Side-chain swaps in an antibody Fv against a HIT family protein

The target was a HIT family protein from the Terrabacteria group: MKLTCIFCDYTAIPEQKIIFENDWCVFLQMPQDILEGSGVIIPKAHKETVFDLSEAEWKATYTLLEKVKPYLDSHFLPAGYSVGWNCYQVGGQSIPHAHLHVIPRYADEPFAGKGIRNWFKNEANRRPGQRAY

The starting Fv, with heavy (HC) and light (LC) chains each numbered sequentially, was: VH: QVQLQESGPGLVKPSETLSLTCTVSGFSVKFYLMHWVRQAPGKGLEWLGVINGRGATYYNTPFTSRLTISVDTSKNQFSLKLSSVTAADTAVYYCARLNPDVDVHWGQGTLVTVSS VL: EIVLTQSPDFQSVTPKEKVTITCRASQSVDYFLHWYQQKPDQSPKLLIKHASELESGIPSRFSGSGSGTDFTLTINSLEAEDAATYYCQQDLALPITFGQGTKLEIK

Folding the sequences together gives this model.
Amino acid sequence: MKLTCIFCDYTAIPEQKIIFENDWCVFLQMPQDILEGSGVIIPKAHKETVFDLSEAEWKATYTLLEKVKPYLDSHFLPAGYSVGWNCYQVGGQSIPHAHLHVIPRYADEPFAGKGIRNWFKNEANRRPGQRAY
Amino acid sequence: QVQLQESGPGLVKPSETLSLTCTVSGFSVKFYLMHWVRQAPGKGLEWLGVINGRGATYYNTPFTSRLTISVDTSKNQFSLKLSSVTAADTAVYYCARLNPDVDVHWGQGTLVTVSS
Amino acid sequence: EIVLTQSPDFQSVTPKEKVTITCRASQSVDYFLHWYQQKPDQSPKLLIKHASELESGIPSRFSGSGSGTDFTLTINSLEAEDAATYYCQQDLALPITFGQGTKLEIK
Repeated sequence: MKLTCIFCDYTAIPEQKIIFENDWCVFLQMPQDILEGSGVIIPKAHKETVFDLSEAEWKATYTLLEKVKPYLDSHFLPAGYSVGWNCYQVGGQSIPHAHLHVIPRYADEPFAGKGIRNWFKNEANRRPGQRAY
Repeated sequence: QVQLQESGPGLVKPSETLSLTCTVSGFSVKFYLMHWVRQAPGKGLEWLGVINGRGATYYNTPFTSRLTISVDTSKNQFSLKLSSVTAADTAVYYCARLNPDVDVHWGQGTLVTVSS
Repeated sequence: EIVLTQSPDFQSVTPKEKVTITCRASQSVDYFLHWYQQKPDQSPKLLIKHASELESGIPSRFSGSGSGTDFTLTINSLEAEDAATYYCQQDLALPITFGQGTKLEIK
């Protein structure tokens, strides 16, 4: 357990709900209005990224995801999902404890149909000196 | 104070469309999944379907071709239409919020009889 | 579809006795199993949520246990007002399903 990591002590996170738990992982959900129903699957042990998960933790993540999708369907009735990991600071990871985002998507979103790559492919994100095609 | 009230005709002819409205007070239907459940006389509870405040629906398999659930957030109402009814559709119809994490509330139910 | 099978379908019971009702799911519902009481001409009333959590205002003689596929509703020291039909319900996955019901009568 890492004392400065909020995911290492996930039972103490204000307003966070523990929805599912298995031997290695938990699914956590924070009430929110823009990404309604969004949550994360995390290992209980402190692992910085998905690249550090043991085989057991990978299998436990998959097992929880099989429960999470029907649960989110039943409780939020979304039209789709965005699922993914951010790894390291440059990859957008703000908490250095592996967390798989499971994000219900809704047909009435202004950005409905825009996936993970949409923002990274923006022309404003071109690296300095990179040749345009 | 939470209240759900079903309303609509108590008698419907075979082959016609059963139409009910649930009027909700005490919370906004915009933010909760709302359900329809029915119970034939002397029988168990049968879940019909659900709608969210955005109008997305999921219908129980036997009803996918005949059932329409809709929501009117400006009136804080949601409704049910069941087409091509037969005597087998005679039941008490309940509207409900079935969210144990917040609250579970059932309407009082309304009997709809399908008869010529 | 997750099928919920209750047992027994019917039970005649003496006041002050302990009553147990079981609910078996065709596949795991984790803890997403709830118990309702329905008296004649009334709407269902939630008794137990999430397998074992007593709903506010429900007498402590009611309790629930189990997880996964096997669940039990217990009434300790049955009272005359407990004569009703009892249903289990799952909301882990759509479609939402109910057990077939268990009718309790007073001897």

All the structures and binding outcomes here were computed rather than measured.

The first design combined HC T57F with LC D91R. HC Thr57 only grazed target Leu77, while LC Asp91 lay against target His75, hydrogen-bonded to it, and made a backbone hydrogen bond to target Ser74. The pair was computed to be strongly unfavorable. No reliable pose emerged, so we can only suspect that a long, positive arginine did not suit the site of a short acid.

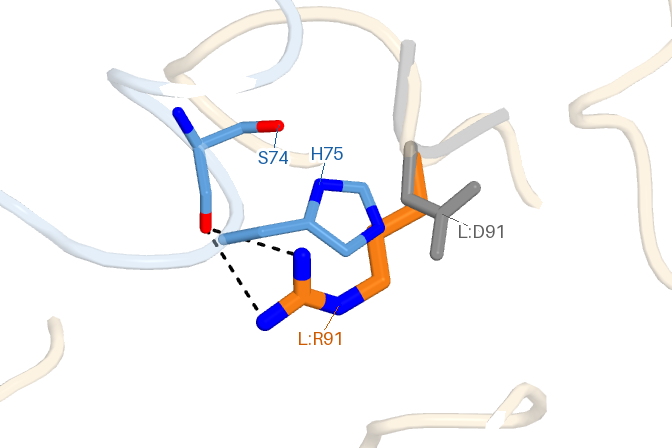
LC D91R beside target Ser74 and His75, with the old side chain gray, the new one orange and target residues blue. Here and below, any dashes link polar atoms that lie close in one sampled model; the discussion ignores those that don't recur across predictions.

Next came HC Y58G/V102T with LC I96Y. HC Tyr58 brushed target Leu77, and the other two had no lasting contact. This was also computed to be much less favorable than the start, and the complex could not be modelled with confidence. Removing one ring and adding another may have disturbed the packing that supported the loops.

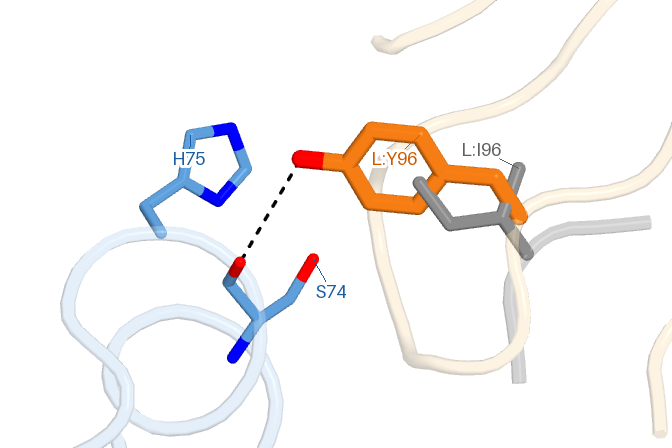
LC I96Y with target Ser74 and His75.

The third design paired HC F31V, at a residue just reaching target Glu36, with LC D91K, at the aspartate that held target Ser74 and His75. The computed result was very unfavorable, with no dependable pose. A positive charge at LC 91 was again a suspect, although neither arginine nor lysine had been tested alone.

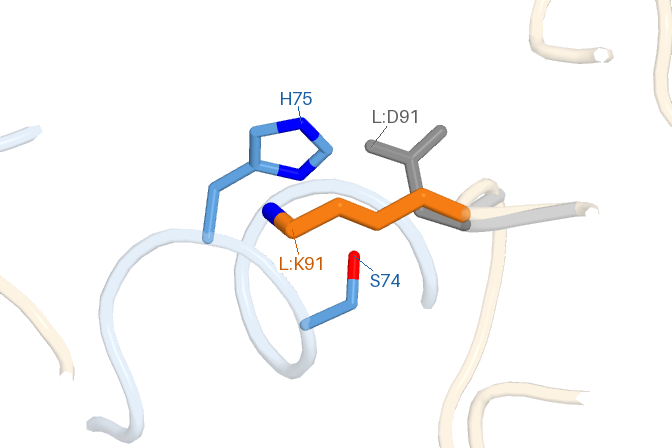
LC D91K near target Ser74 and His75.

HC V50N was then tried with LC D30I/Y31L. HC Val50 skimmed target Leu77. LC Asp30 rested on target Phe20 and formed a salt bridge with target Lys67, while LC Tyr31 leaned on target Ile19 and hydrogen-bonded to its backbone. These swaps were computed to be highly unfavorable, leaving the starting Fv as the incumbent. The pose was uncertain, but hydrocarbon side chains can form neither salt bridges nor hydrogen bonds, which may explain the loss.

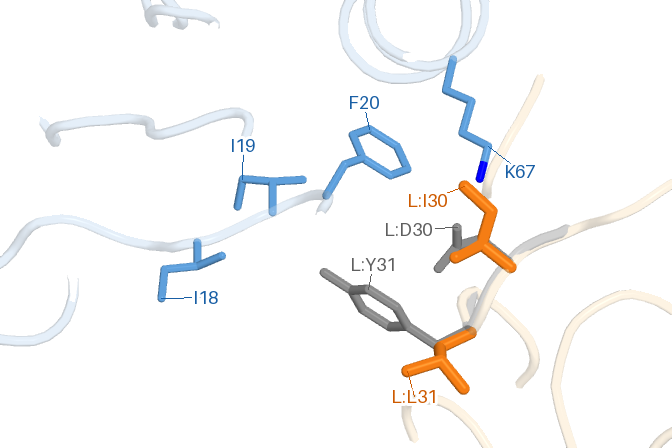
LC D30I/Y31L laid onto the earlier design's pose, with target Ile18, Ile19, Phe20 and Lys67.

The fifth design joined HC N52S to LC Y31R. Each old residue touched a target residue and hydrogen-bonded to its backbone: Leu77 for HC Asn52, and Ile19 for LC Tyr31. The pair was computed to be favorable and became the incumbent. LC Arg31 kept the bond to Ile19, HC Ser52 hardly reached Leu77, and LC Phe32 came away from target His75. Arginine is a good donor to backbone carbonyls, but these thinner contacts did not explain the gain.

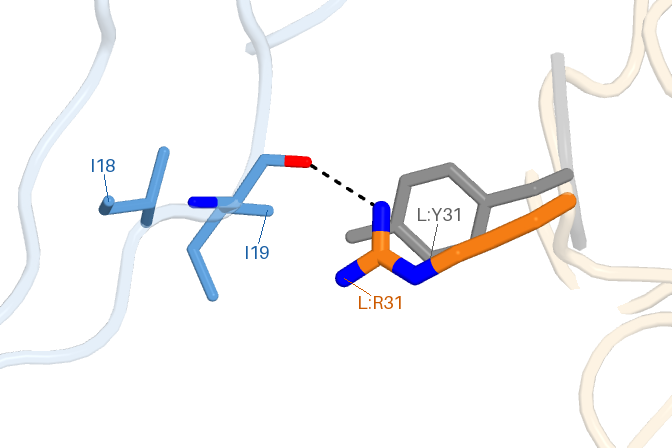
LC Y31R alongside target Ile18 and Ile19.

Onto that background went HC N99Q and LC L92F. HC Asn99 had no regular partner on the target. LC Leu92 sat against target Phe20 and Tyr71, sharing a backbone-to-backbone hydrogen bond with the latter. The change was computed to be favorable, and both swaps were carried forward. LC Phe92 kept that bond and nestled against target Phe20, Lys67 and Pro70, while HC Gln99 stayed out of contact and HC Ala56 lost its packing with target Leu77. The broader ring plausibly covered more nonpolar surface, though its effect was not isolated.

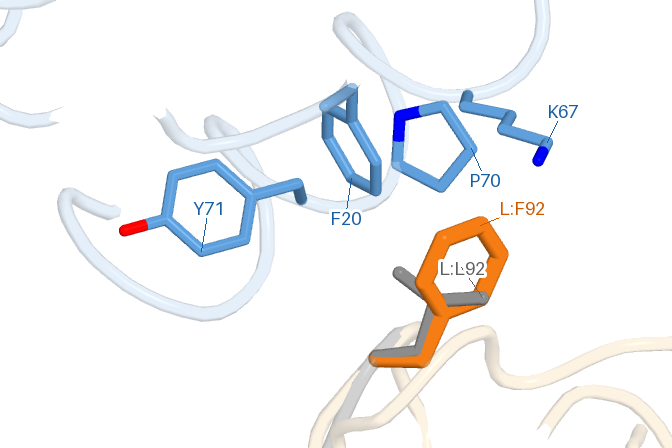
LC L92F among target Phe20, Lys67, Pro70 and Tyr71.

The seventh design was HC V50L/D101S. In the incumbent, HC Val50 pressed on target Leu77 and HC Asp101 lightly touched target Tyr71. It was computed to be far less favorable and gave no trustworthy pose. Leucine may have been too long for the space beside Leu77, or the loop may have needed its aspartate.

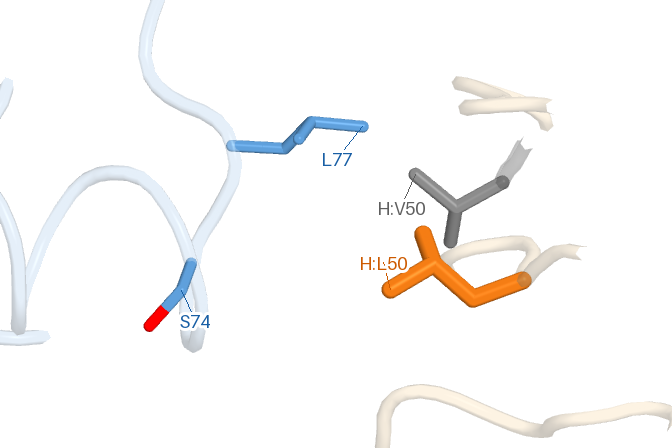
HC V50L with target Ser74 and Leu77.

LC R31N/F92L shortened the arginine, which by now touched target Ile19 and bonded to the backbones of both Ile18 and Ile19, and removed the ring lying on target Phe20, Lys67 and Pro70. Together they were computed to be strongly unfavorable. LC Asn31 made no lasting contact and LC Leu92 held only Phe20, although HC Ala56 and LC Phe32 recovered their earlier packing. Lost reach at either swapped position was a likely cause.

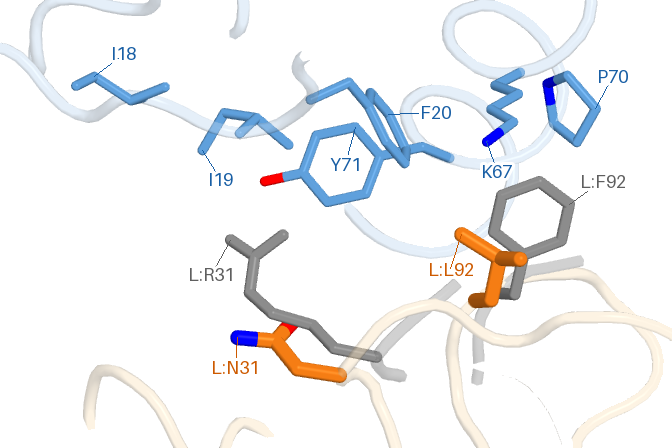
LC R31N/F92L with target Ile18, Ile19, Phe20, Lys67, Pro70 and Tyr71.

The ninth design put HC L33P with LC E53T. HC Leu33 rested against target His75 and Leu77, whereas LC Glu53 had no consistent contact. The outcome was computed to be very unfavorable, and the binder could not be placed with confidence. Proline may have both removed leucine's packing and strained the local backbone.

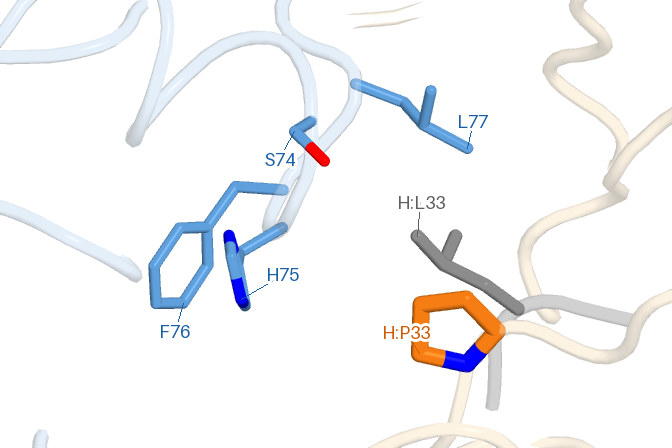
HC L33P beside target Ser74, His75, Phe76 and Leu77.

HC L33K with LC D91F then changed two residues that met target His75, the leucine also touching target Leu77 and the aspartate bonding to target Ser74. This was computed to be unfavorable by a wide margin. HC Lys33 lay on target Phe76 and Leu77. LC Phe91 lay on Ser74 and His75, with a backbone hydrogen bond to His75, and LC Phe92 gained one to Ser74. However, LC Arg31 lost its packing with target Ile19, as did LC Leu94 with target Asp73. Those losses, or a charge beside hydrophobic residues, may have outweighed the new contacts.

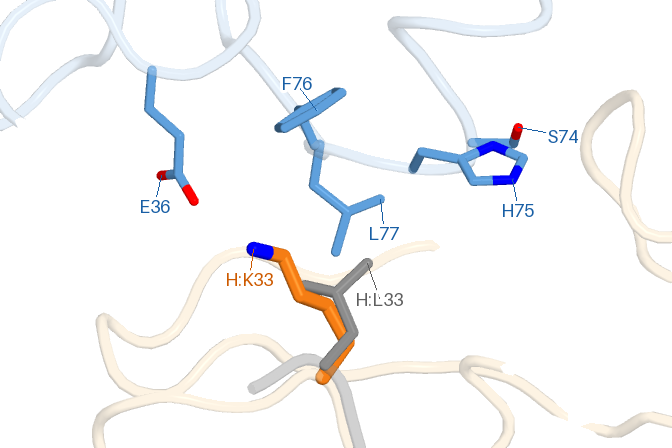
HC L33K with target Glu36, Ser74, His75, Phe76 and Leu77.

The eleventh design, LC R31M/L94S, replaced the arginine bonded to target Ile18 and Ile19 and the leucine covering target Asp73 and Ser74. It was computed to be much less favorable than the incumbent, without a reliable pose. Methionine's side chain cannot donate hydrogen bonds and serine offers little packing surface, so either could have been responsible.

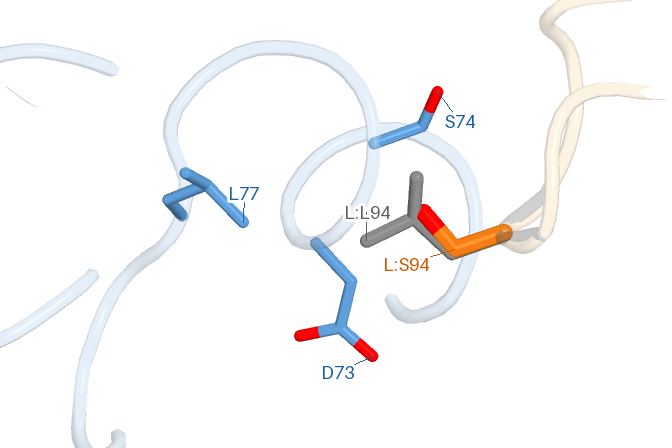
LC L94S laid onto the earlier design's pose, with target Asp73, Ser74 and Leu77.

Then came HC D103G with LC A51V/A93W. Of the old residues, only LC Ala93 approached the target, grazing Pro70 and Ser74. The trio was computed to be favorable and entered the incumbent. LC Trp93 settled on Pro70, while the other two made no steady contact. LC Phe32 regained target His75, and LC Phe92 added a backbone hydrogen bond to Ser74. In exchange, LC Arg31 lost its bond to target Ile18 and its packing with Ile19, and LC Asp91 lost its bond to His75. Aromatic rings stack well on proline, a plausible source of the gain, though the other swaps may have contributed.

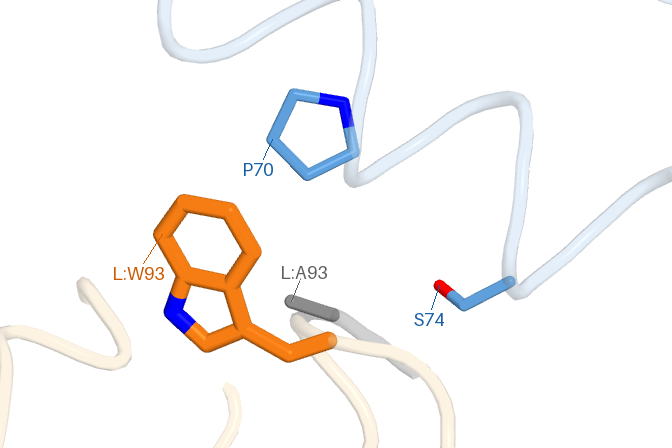
LC A93W next to target Pro70 and Ser74.

HC L33T/A56I altered the leucine lying on target His75 and Leu77 and an alanine just brushing Leu77. The pair was computed to be highly unfavorable. Both new residues merely skimmed those partners, and LC Phe92 lost its bond to target Ser74 while LC Asp91 recovered its bond to His75. Threonine was probably too short and polar to stand in for leucine.

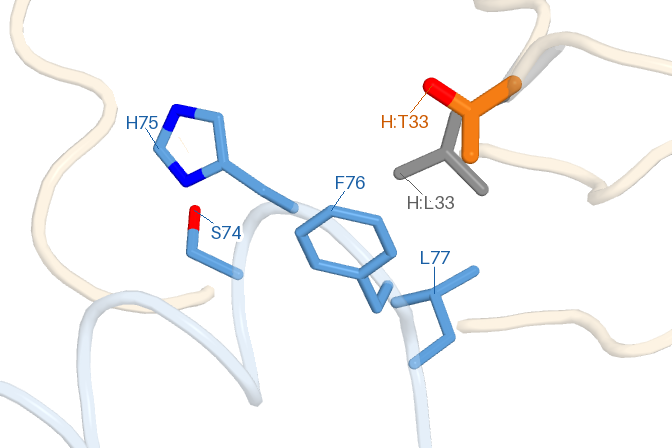
HC L33T near target Ser74, His75, Phe76 and Leu77.

The fourteenth design combined HC V102E, at a position without steady contact, with LC F92L/W93A. LC Phe92 had covered target Phe20, Lys67 and Pro70 and bonded to Ser74, and LC Trp93 had shared Pro70. The result was computed to be unfavorable. LC Leu92 returned to target Phe20 and Tyr71, and LC Ala93 scarcely reached Pro70 and Ser74, although LC Asp91 re-engaged target His75. This fitted the idea that the rings were useful around Pro70, but the new glutamate could also have carried a cost.

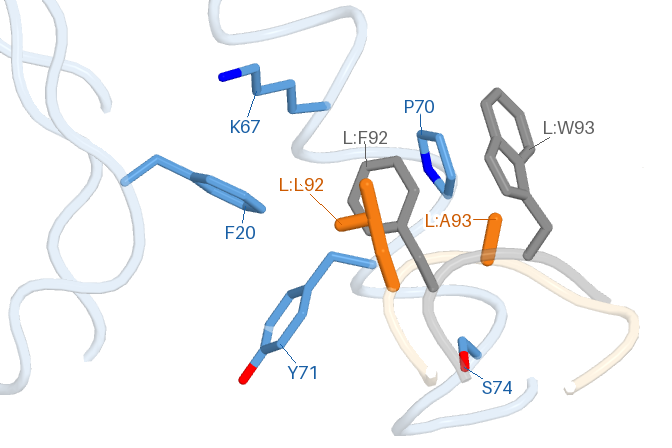
LC F92L/W93A with target Phe20, Lys67, Pro70, Tyr71 and Ser74.

The best design overall was therefore the twelfth, carrying HC N52S/N99Q/D103G and LC Y31R/A51V/L92F/A93W. It was computed to be far more favorable than the start, with a confidently predicted interface.

Its sequence was: VH: QVQLQESGPGLVKPSETLSLTCTVSGFSVKFYLMHWVRQAPGKGLEWLGVISGRGATYYNTPFTSRLTISVDTSKNQFSLKLSSVTAADTAVYYCARLQPDVGVHWGQGTLVTVSS VL: EIVLTQSPDFQSVTPKEKVTITCRASQSVDRFLHWYQQKPDQSPKLLIKHVSELESGIPSRFSGSGSGTDFTLTINSLEAEDAATYYCQQDFWLPITFGQGTKLEIK

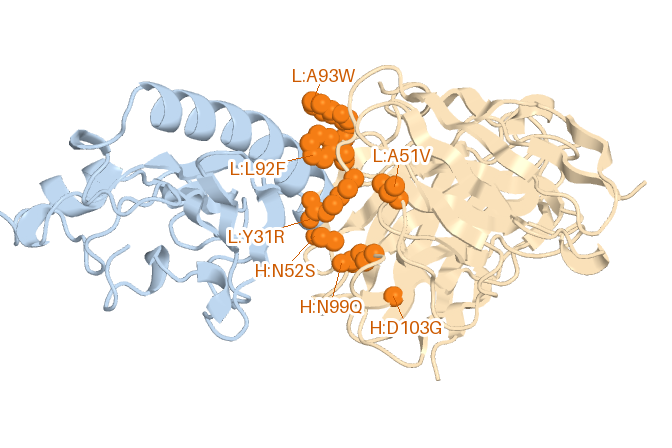
The whole final complex, with the target pale blue, the binder pale orange and side chains that differ from the start as orange spheres.

So what did this target want from a binder? Since the swaps always came in groups, the lesson at each position is an inference. The predictions favored aromatic rings at LC 92 and 93 over target Phe20, Lys67 and Pro70, and a long hydrogen-bond donor, arginine, at LC 31 for the backbone of target Ile19. They favored keeping aspartate at LC 30, opposite target Lys67, and at LC 91, beside target Ser74. They also favored aliphatic side chains of the original size: HC Leu33 and Val50 around target Leu77, and LC Leu94 on target Asp73 and Ser74. LC Phe32, on target Phe20, Tyr71 and His75, and HC Arg54, salt-bridged to target Asp108, also carried the modelled interface but were never varied. The predictions argued against bulky or positive residues at LC 91, against proline, lysine or threonine at HC 33, and against asparagine or a purely hydrophobic side chain at LC 31.